# Side-chain swaps in a nanobody against ribosomal protein uL24

The target is large ribosomal subunit protein uL24 from a Chloroflexota bacterium.

Target sequence: MSNKMKLNDNVWVIAGKDIGKKGQIISIDLNKNKALVSGVNIIKRHQAPRSQSDPGGIIEKEAFIHCSNLKVICPSCDSPTRVGFRLLNDGKRARYCKIQKCNEVID

Starting nanobody, numbered sequentially along the chain: QVQLVESGGGLVQAGGSLRLSCAASGRISSTAVMGWFRQAPGKEREFVAVVQLSNGYTDYAHSVKGRFTISRDNAKNTVYLQMNSLKPEDTAVYYCAVFSISIRSPSKNYWGQGTQVTVSS

Co-folded model of the target and the binder:
Amino acid sequence: MSNKMKLNDNVWVIAGKDIGKKGQIISIDLNKNKALVSGVNIIKRHQAPRSQSDPGGIIEKEAFIHCSNLKVICPSCDSPTRVGFRLLNDGKRARYCKIQKCNEVID
Amino acid sequence: QVQLVESGGGLVQAGGSLRLSCAASGRISSTAVMGWFRQAPGKEREFVAVVQLSNGYTDYAHSVKGRFTISRDNAKNTVYLQMNSLKPEDTAVYYCAVFSISIRSPSKNYWGQGTQVTVSS
Repeated sequence: MSNKMKLNDNVWVIAGKDIGKKGQIISIDLNKNKALVSGVNIIKRHQAPRSQSDPGGIIEKEAFIHCSNLKVICPSCDSPTRVGFRLLNDGKRARYCKIQKCNEVID
Repeated sequence: QVQLVESGGGLVQAGGSLRLSCAASGRISSTAVMGWFRQAPGKEREFVAVVQLSNGYTDYAHSVKGRFTISRDNAKNTVYLQMNSLKPEDTAVYYCAVFSISIRSPSKNYWGQGTQVTVSS
């Protein structure tokens, strides 16, 4: 199980209908390796009427996209990157940007 | 406005090599990412290779790693894709693209018209 992507990460889409878009992770399902990304994989759903004040209709919302279709954008170097792990001085694990010229902690 | 023109596609036998070129016209940010994507018949467009223009970082799809090499000539606004050990499954239209990746700016993505690569068995 990989914790390479986390809530609020900026990601770049490399596959599917939204290829080339970027957005922020707003929800993540680590067990299924899927994420909701703001502005990405927008689908139209028919929402049935729920009350007189909520008549339903066609709504747009993000649908899950598999994390393999995403790359993390490093906030330090603005590059799509692979995420590594290292131990900090206090013994906690942190994510870092694997680009050698950057190598900064992402967390 | 950026315009991208691919060249170098064609017909090649399995095991052969091709070199694709993508010439960009117009102004490209030094922080942009340039790269190659491909689309086989009946499939979605997929990532092949990218290079970050500011630092030279490259990344590849697993299916092409070790066989394909992306490179660039900063002075000419041109990227290349050297494709070696070609397989029939590499048959696709290959598209050059430029992406504005910085989280501090809006996305501006540009695509070329594509060049056909056909690998015969």

All structures here are models, and every effect on binding is predicted from them rather than measured.

## CDR2 and the base of CDR3

Variant 1 combines p.Tyr57Phe, p.Ser100Tyr and p.Ser105Ala, and is predicted to impair binding. Phe57 still rests against target Ile99, and Ala105 keeps its backbone hydrogen bond to target Lys22. Tyr100 loses the equivalent bond, a possible cost despite a new one between binder Ile103 and target Asp78. The starting nanobody remains the parent sequence, the design on which swaps are made until one improves on it.

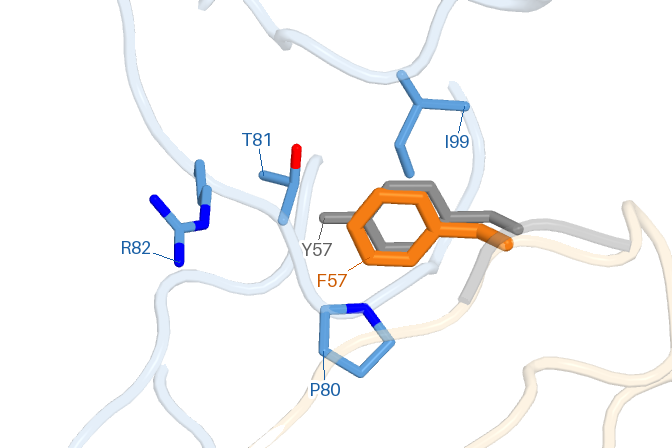
The p.Tyr57Phe swap near target Arg82 and Ile99, with the old side chain gray, the new one orange and target residues blue. Here and below, any dashes link polar atoms that lie close in one sampled model; only those that persist from model to model count as bonds in the text.

With p.Tyr57Glu, p.Phe99Asp and p.Ser107Asn, predicted binding is sharply reduced, and the complex cannot be modeled reliably. Two aromatic rings, which lay against target Ile99 and Trp12 respectively, become carboxylates that are probably costly to bury.

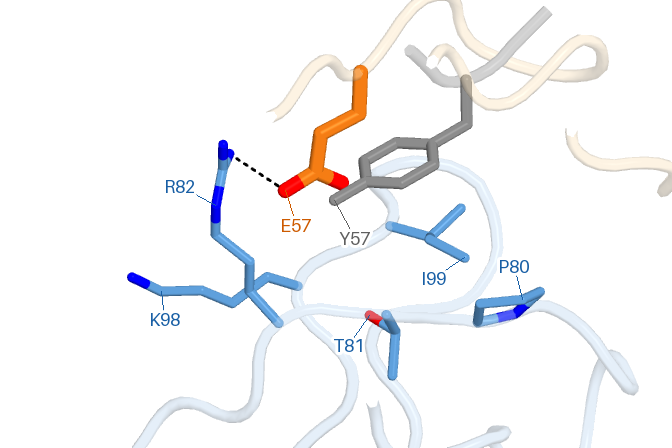
The p.Tyr57Glu swap near target Arg82, Lys98 and Ile99.

The next variant, p.Gln52Phe with p.Asn55Gly and p.Ser100Asn, is predicted to impair binding. Phe52 extends its contact from target Ser79 to Pro80, but Gly55 has no side chain to hydrogen-bond with that serine, and Asn100 only grazes target Lys22. The lost polar contacts may outweigh the added packing.

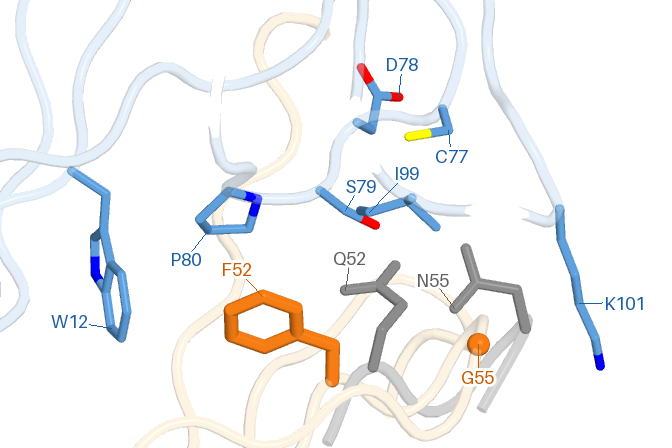
The p.Gln52Phe and p.Asn55Gly swaps near target Asp78, Ser79 and Pro80.

On its own, p.Phe99Tyr is predicted to impair binding severely. The original ring sits against target Trp12 and Gly20, and adding one hydroxyl leaves the binder without a dependable placement. This suggests little spare room at the ring's tip.

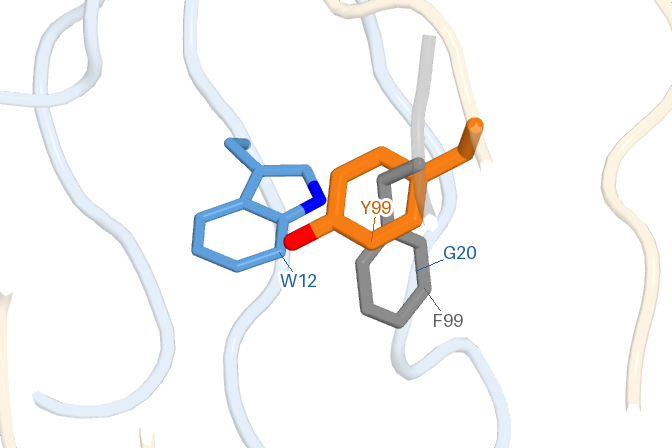
The p.Phe99Tyr swap beside target Trp12 and Gly20.

Pairing p.Tyr57Gln with p.Asn109Asp reduces predicted binding. Gln57 scarcely reaches target Ile99. In CDR3, Asn109 donated a hydrogen bond to the backbone of target Gly20; aspartate lacks the amide donor and loses the contact. Binder Ser100 also lets go of target Lys22.

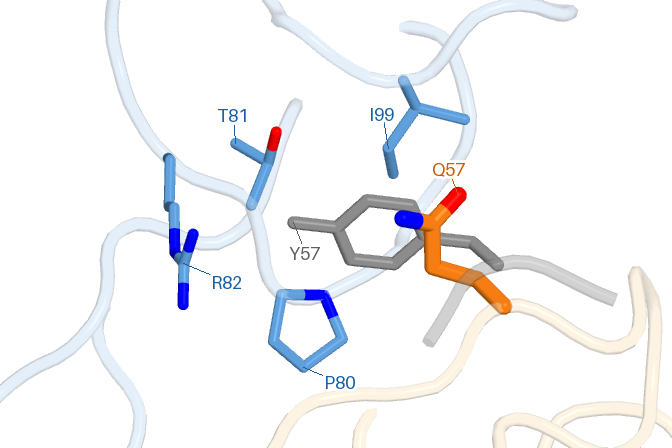
The p.Tyr57Gln swap near target Arg82 and Ile99.

## The middle of CDR3 and the side of CDR2

Variant 6 carries p.Thr31Asn, p.Ile103Leu and p.Ser107Pro, and predicted binding is reduced. Position 31 in CDR1 stays clear of the target, Leu103 retains contact with target Asn10 and Ile73, and Pro107 gives up only a faint touch on target Lys22. These small changes do not readily explain the result.

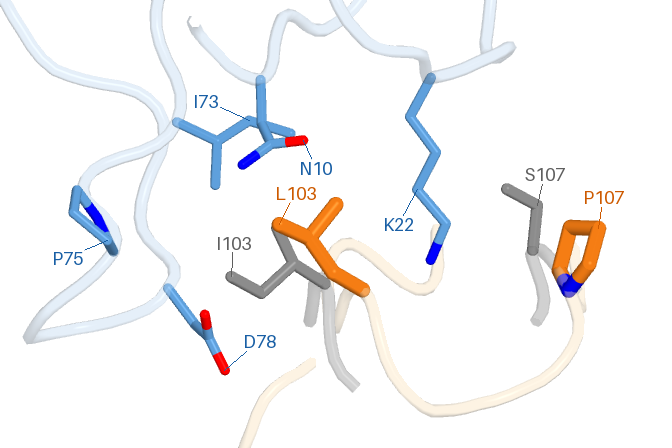
The p.Ile103Leu and p.Ser107Pro swaps near target Asn10, Lys22 and Ile73.

Together, p.Tyr57Arg and p.Ser102Thr are predicted to impair binding greatly. No reliable arrangement emerges. Arginine might be repelled by nearby target Arg82 and Lys101, while threonine's extra methyl might disturb the hydrogen bonds Ser102 made to target Lys22 and Asp78.

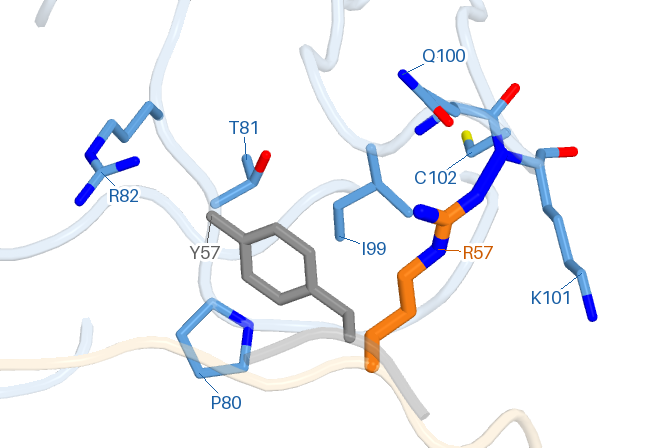
The p.Tyr57Arg swap near target Arg82, Ile99 and Lys101.

Predicted binding is also reduced by p.Ser100Asn, p.Ser105Pro and p.Pro106Asp. This time Asn100 preserves the backbone bond to target Lys22, but positions 105 and 106 both disengage from that lysine. Proline restricts the backbone and has no amide hydrogen, which could account for the bond lost at 105.

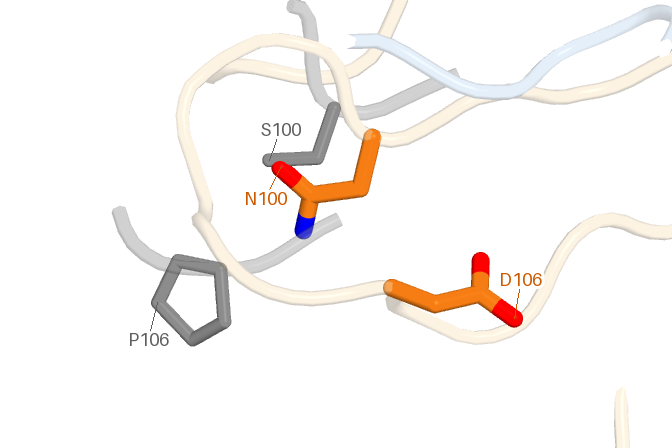
The p.Ser100Asn and p.Pro106Asp swaps, with no target residue near enough to show.

Variant 9 joins p.Leu53Trp to p.Tyr57Phe and is predicted to improve binding. Trp53 makes no lasting contact, but Phe57 now nestles among target Cys77, Ile99, Lys101 and Cys102, a largely nonpolar surface if the lysine's carbon chain is included. Binder Asn55 gains a hydrogen bond to the backbone of target Cys77. Phe57 made no such advance in variant 1, so its surroundings seem to matter. Both swaps enter the parent sequence.

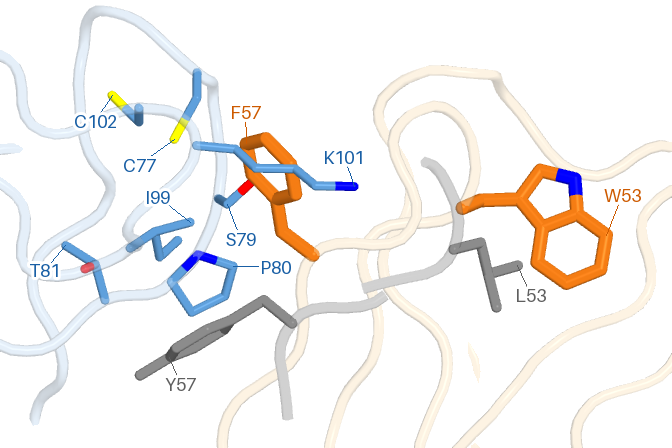
The p.Tyr57Phe and p.Leu53Trp swaps, shown with target Cys77, Ile99, Lys101 and Cys102.

## CDR3 along target Trp12 and Lys22

The single swap p.Phe99Trp greatly reduces predicted binding. Where phenylalanine fitted against target Trp12 and Gly20, the larger indole yields no trustworthy model. As with tyrosine, crowding is a reasonable inference.

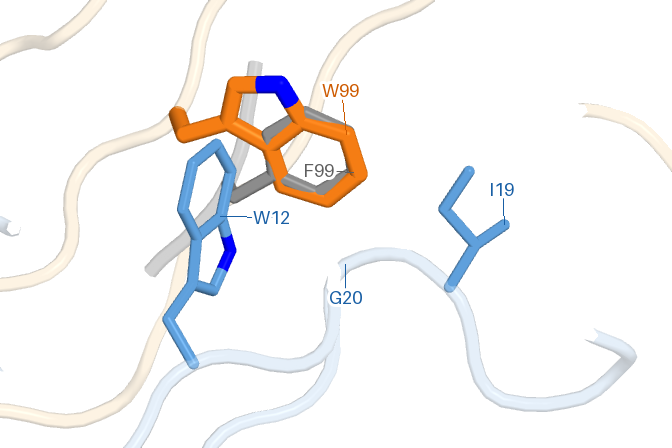
The p.Phe99Trp swap beside target Trp12, Ile19 and Gly20.

Introducing p.Pro106Arg is predicted to impair binding. Both side chains merely brush target Lys22, so contacts offer no explanation. Proline may help by holding the loop in shape.

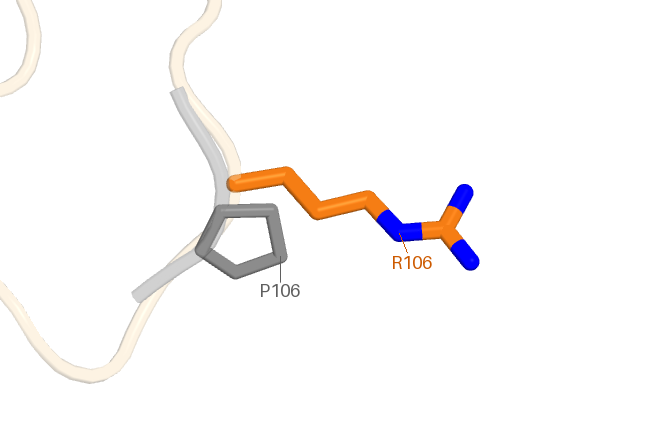
The p.Pro106Arg swap, with no target residue within drawing range.

With p.Pro106Met, predicted binding is reduced as well. Methionine likewise skims target Lys22, while a hydrogen bond to that lysine shifts from binder Ser100 to Ser107. A neutral replacement faring poorly too points toward proline's rigidity rather than charge alone.

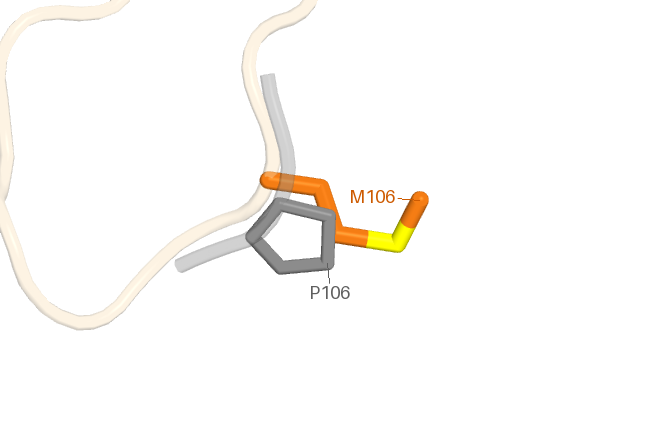
The p.Pro106Met swap, with no target residue close by to display.

Variant 13, p.Ser107Asn alone, is predicted to improve binding. Serine hardly reached target Lys22, whereas the longer asparagine lies against target Lys21 and Lys22 and hydrogen-bonds to both the backbone and side chain of the latter. An amide can donate and accept at once, which apparently repays a bond lost from binder Ser100. The parent sequence now includes Asn107.

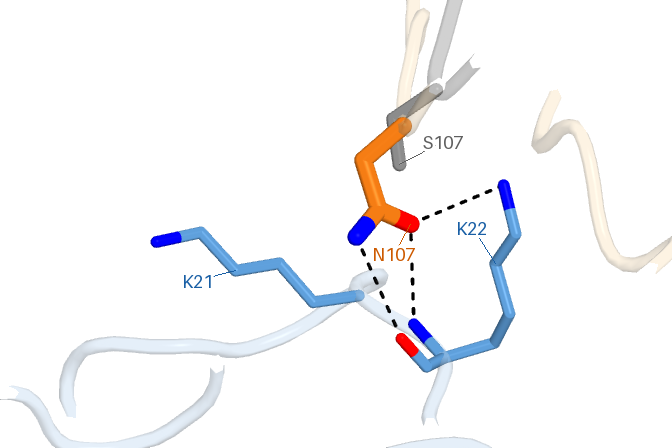
The p.Ser107Asn swap beside target Lys21 and Lys22.

Combining p.Phe99Trp with p.Ile101Leu is predicted to impair binding badly. Leu101 keeps isoleucine's contacts with target Trp12, Ile73 and Pro80, and Trp99 even hydrogen-bonds to the backbone of target Gly20. However, binder Asn109 loses its own bond to that glycine, and binder Ser102 its bond to target Lys22. The indole may fit only by displacing the loop.

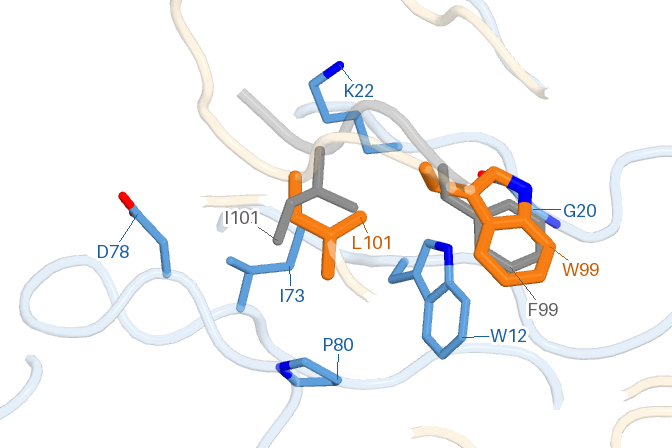
The p.Ile101Leu and p.Phe99Trp swaps near target Trp12, Gly20, Ile73 and Pro80.

## Around target Pro80 and the tip of CDR3

Predicted binding falls steeply with p.Val33Trp and p.Ser102Tyr. The binder's position becomes uncertain. Val33 fitted against target Trp12 and Pro80, and Ser102 bonded through its backbone to target Lys22; either site may be too tight for a large ring.

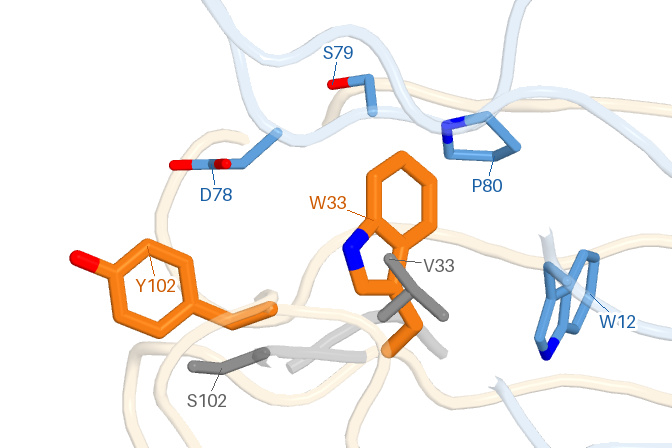
The p.Val33Trp and p.Ser102Tyr swaps near target Trp12, Asp78 and Pro80.

Variant 16 brings together p.Gln52Asn, p.Phe99Ala and p.Ser100Asp, and predicted binding is improved. Gln52 simply leaned on target Ser79, but the shorter Asn52 hydrogen-bonds to it and to the backbone of target Asp78. Ala99 still touches target Trp12, so a ring is evidently dispensable here. Asp100 keeps the backbone bond to target Lys22 and adds a complementary charge nearby. Their individual contributions cannot be separated, and all three pass into the parent sequence.

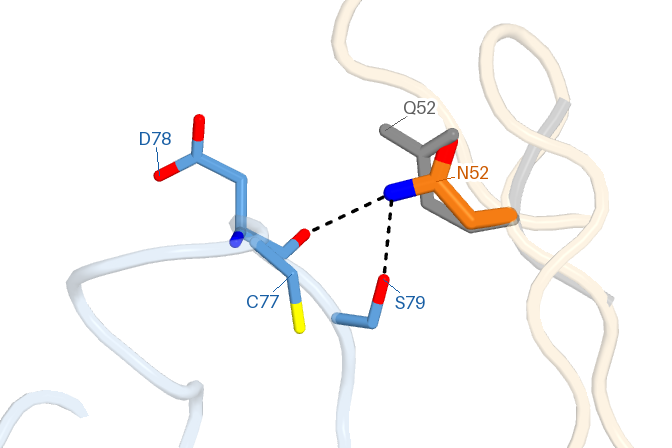
The p.Gln52Asn swap beside target Cys77, Asp78 and Ser79.

The set p.Ile101Trp, p.Ile103Lys and p.Asn107Arg is predicted to impair binding heavily. Trp101 retains its packing and adds a backbone bond to target Lys22, but binder positions 100, 102 and 105 all lose theirs. Lys103 leaves target Asn10 and Gly23, and Arg107 trades asparagine's hydrogen bonding for glancing contacts. Extra bulk and positive charge near the target's lysines probably unseat the loop.

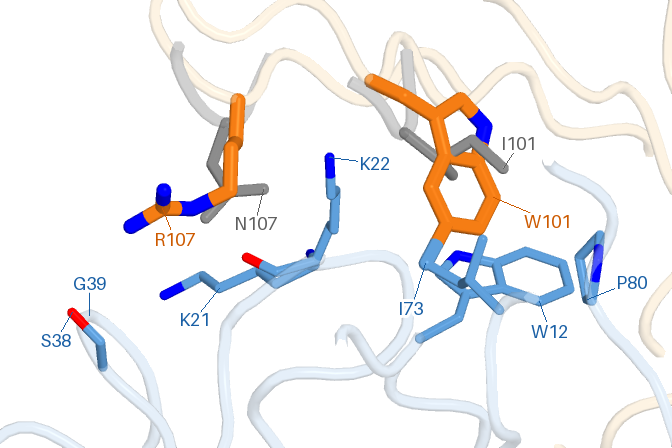
The p.Ile101Trp and p.Asn107Arg swaps near target Trp12, Lys21, Lys22 and Ile73.

With p.Ile103Gln, predicted binding is essentially unchanged. Glutamine stays against target Asn10 while losing target Gly23, suggesting that this position tolerates a neutral polar side chain. The parent sequence keeps isoleucine.

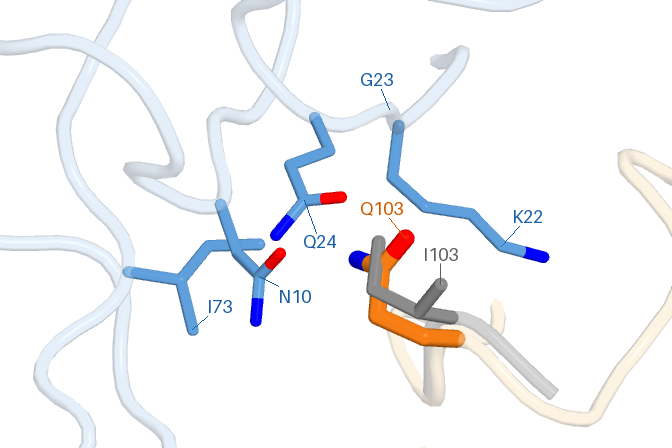
The p.Ile103Gln swap near target Asn10, Gly23 and Ile73.

## What the target favors

Variant 16 is the best design overall, with a confidently modeled interface and far better predicted binding than the start. It carries p.Gln52Asn, p.Leu53Trp, p.Tyr57Phe, p.Phe99Ala, p.Ser100Asp and p.Ser107Asn.

Final sequence: QVQLVESGGGLVQAGGSLRLSCAASGRISSTAVMGWFRQAPGKEREFVAVVNWSNGFTDYAHSVKGRFTISRDNAKNTVYLQMNSLKPEDTAVYYCAVADISIRSPNKNYWGQGTQVTVSS

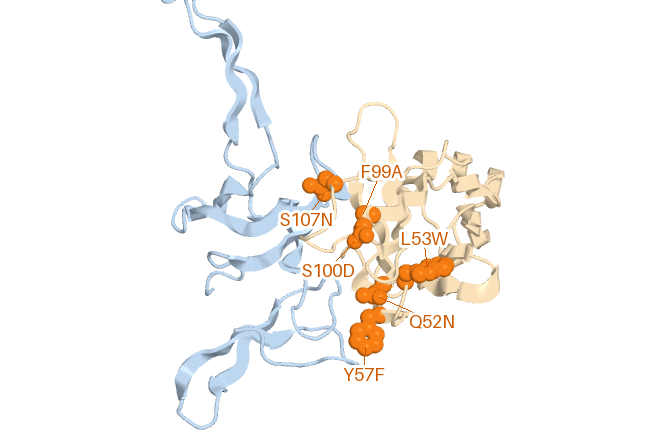
The final complex, with the target pale blue, the binder pale orange and side chains that differ from the start as orange spheres.

The predictions favor a close nonpolar fit around target Trp12, supplied by binder Val33, Phe37, Phe47, Val50, Ala99 and Ile101. In CDR2, they favor Phe57 against target Ile99 and its neighboring cysteines, with short amides at 52 and 55 bonding to target Cys77 through Ser79. Binder Asp59, never varied, forms a salt bridge with target Lys71.

Target Lys22 anchors CDR3 through backbone hydrogen bonds from binder positions 100, 102, 105 and 106. The models favor keeping Pro106 and using asparagines at 107 and 109 to bond with the backbone of target Lys22 and Gly20.

The clearest things to avoid are a side chain larger than phenylalanine at binder position 99 and replacement of Pro106. Charge at 57, large rings at 33, 101 or 102, and added positive charge in CDR3 are also disfavored in the predictions, though mostly on evidence from combined swaps.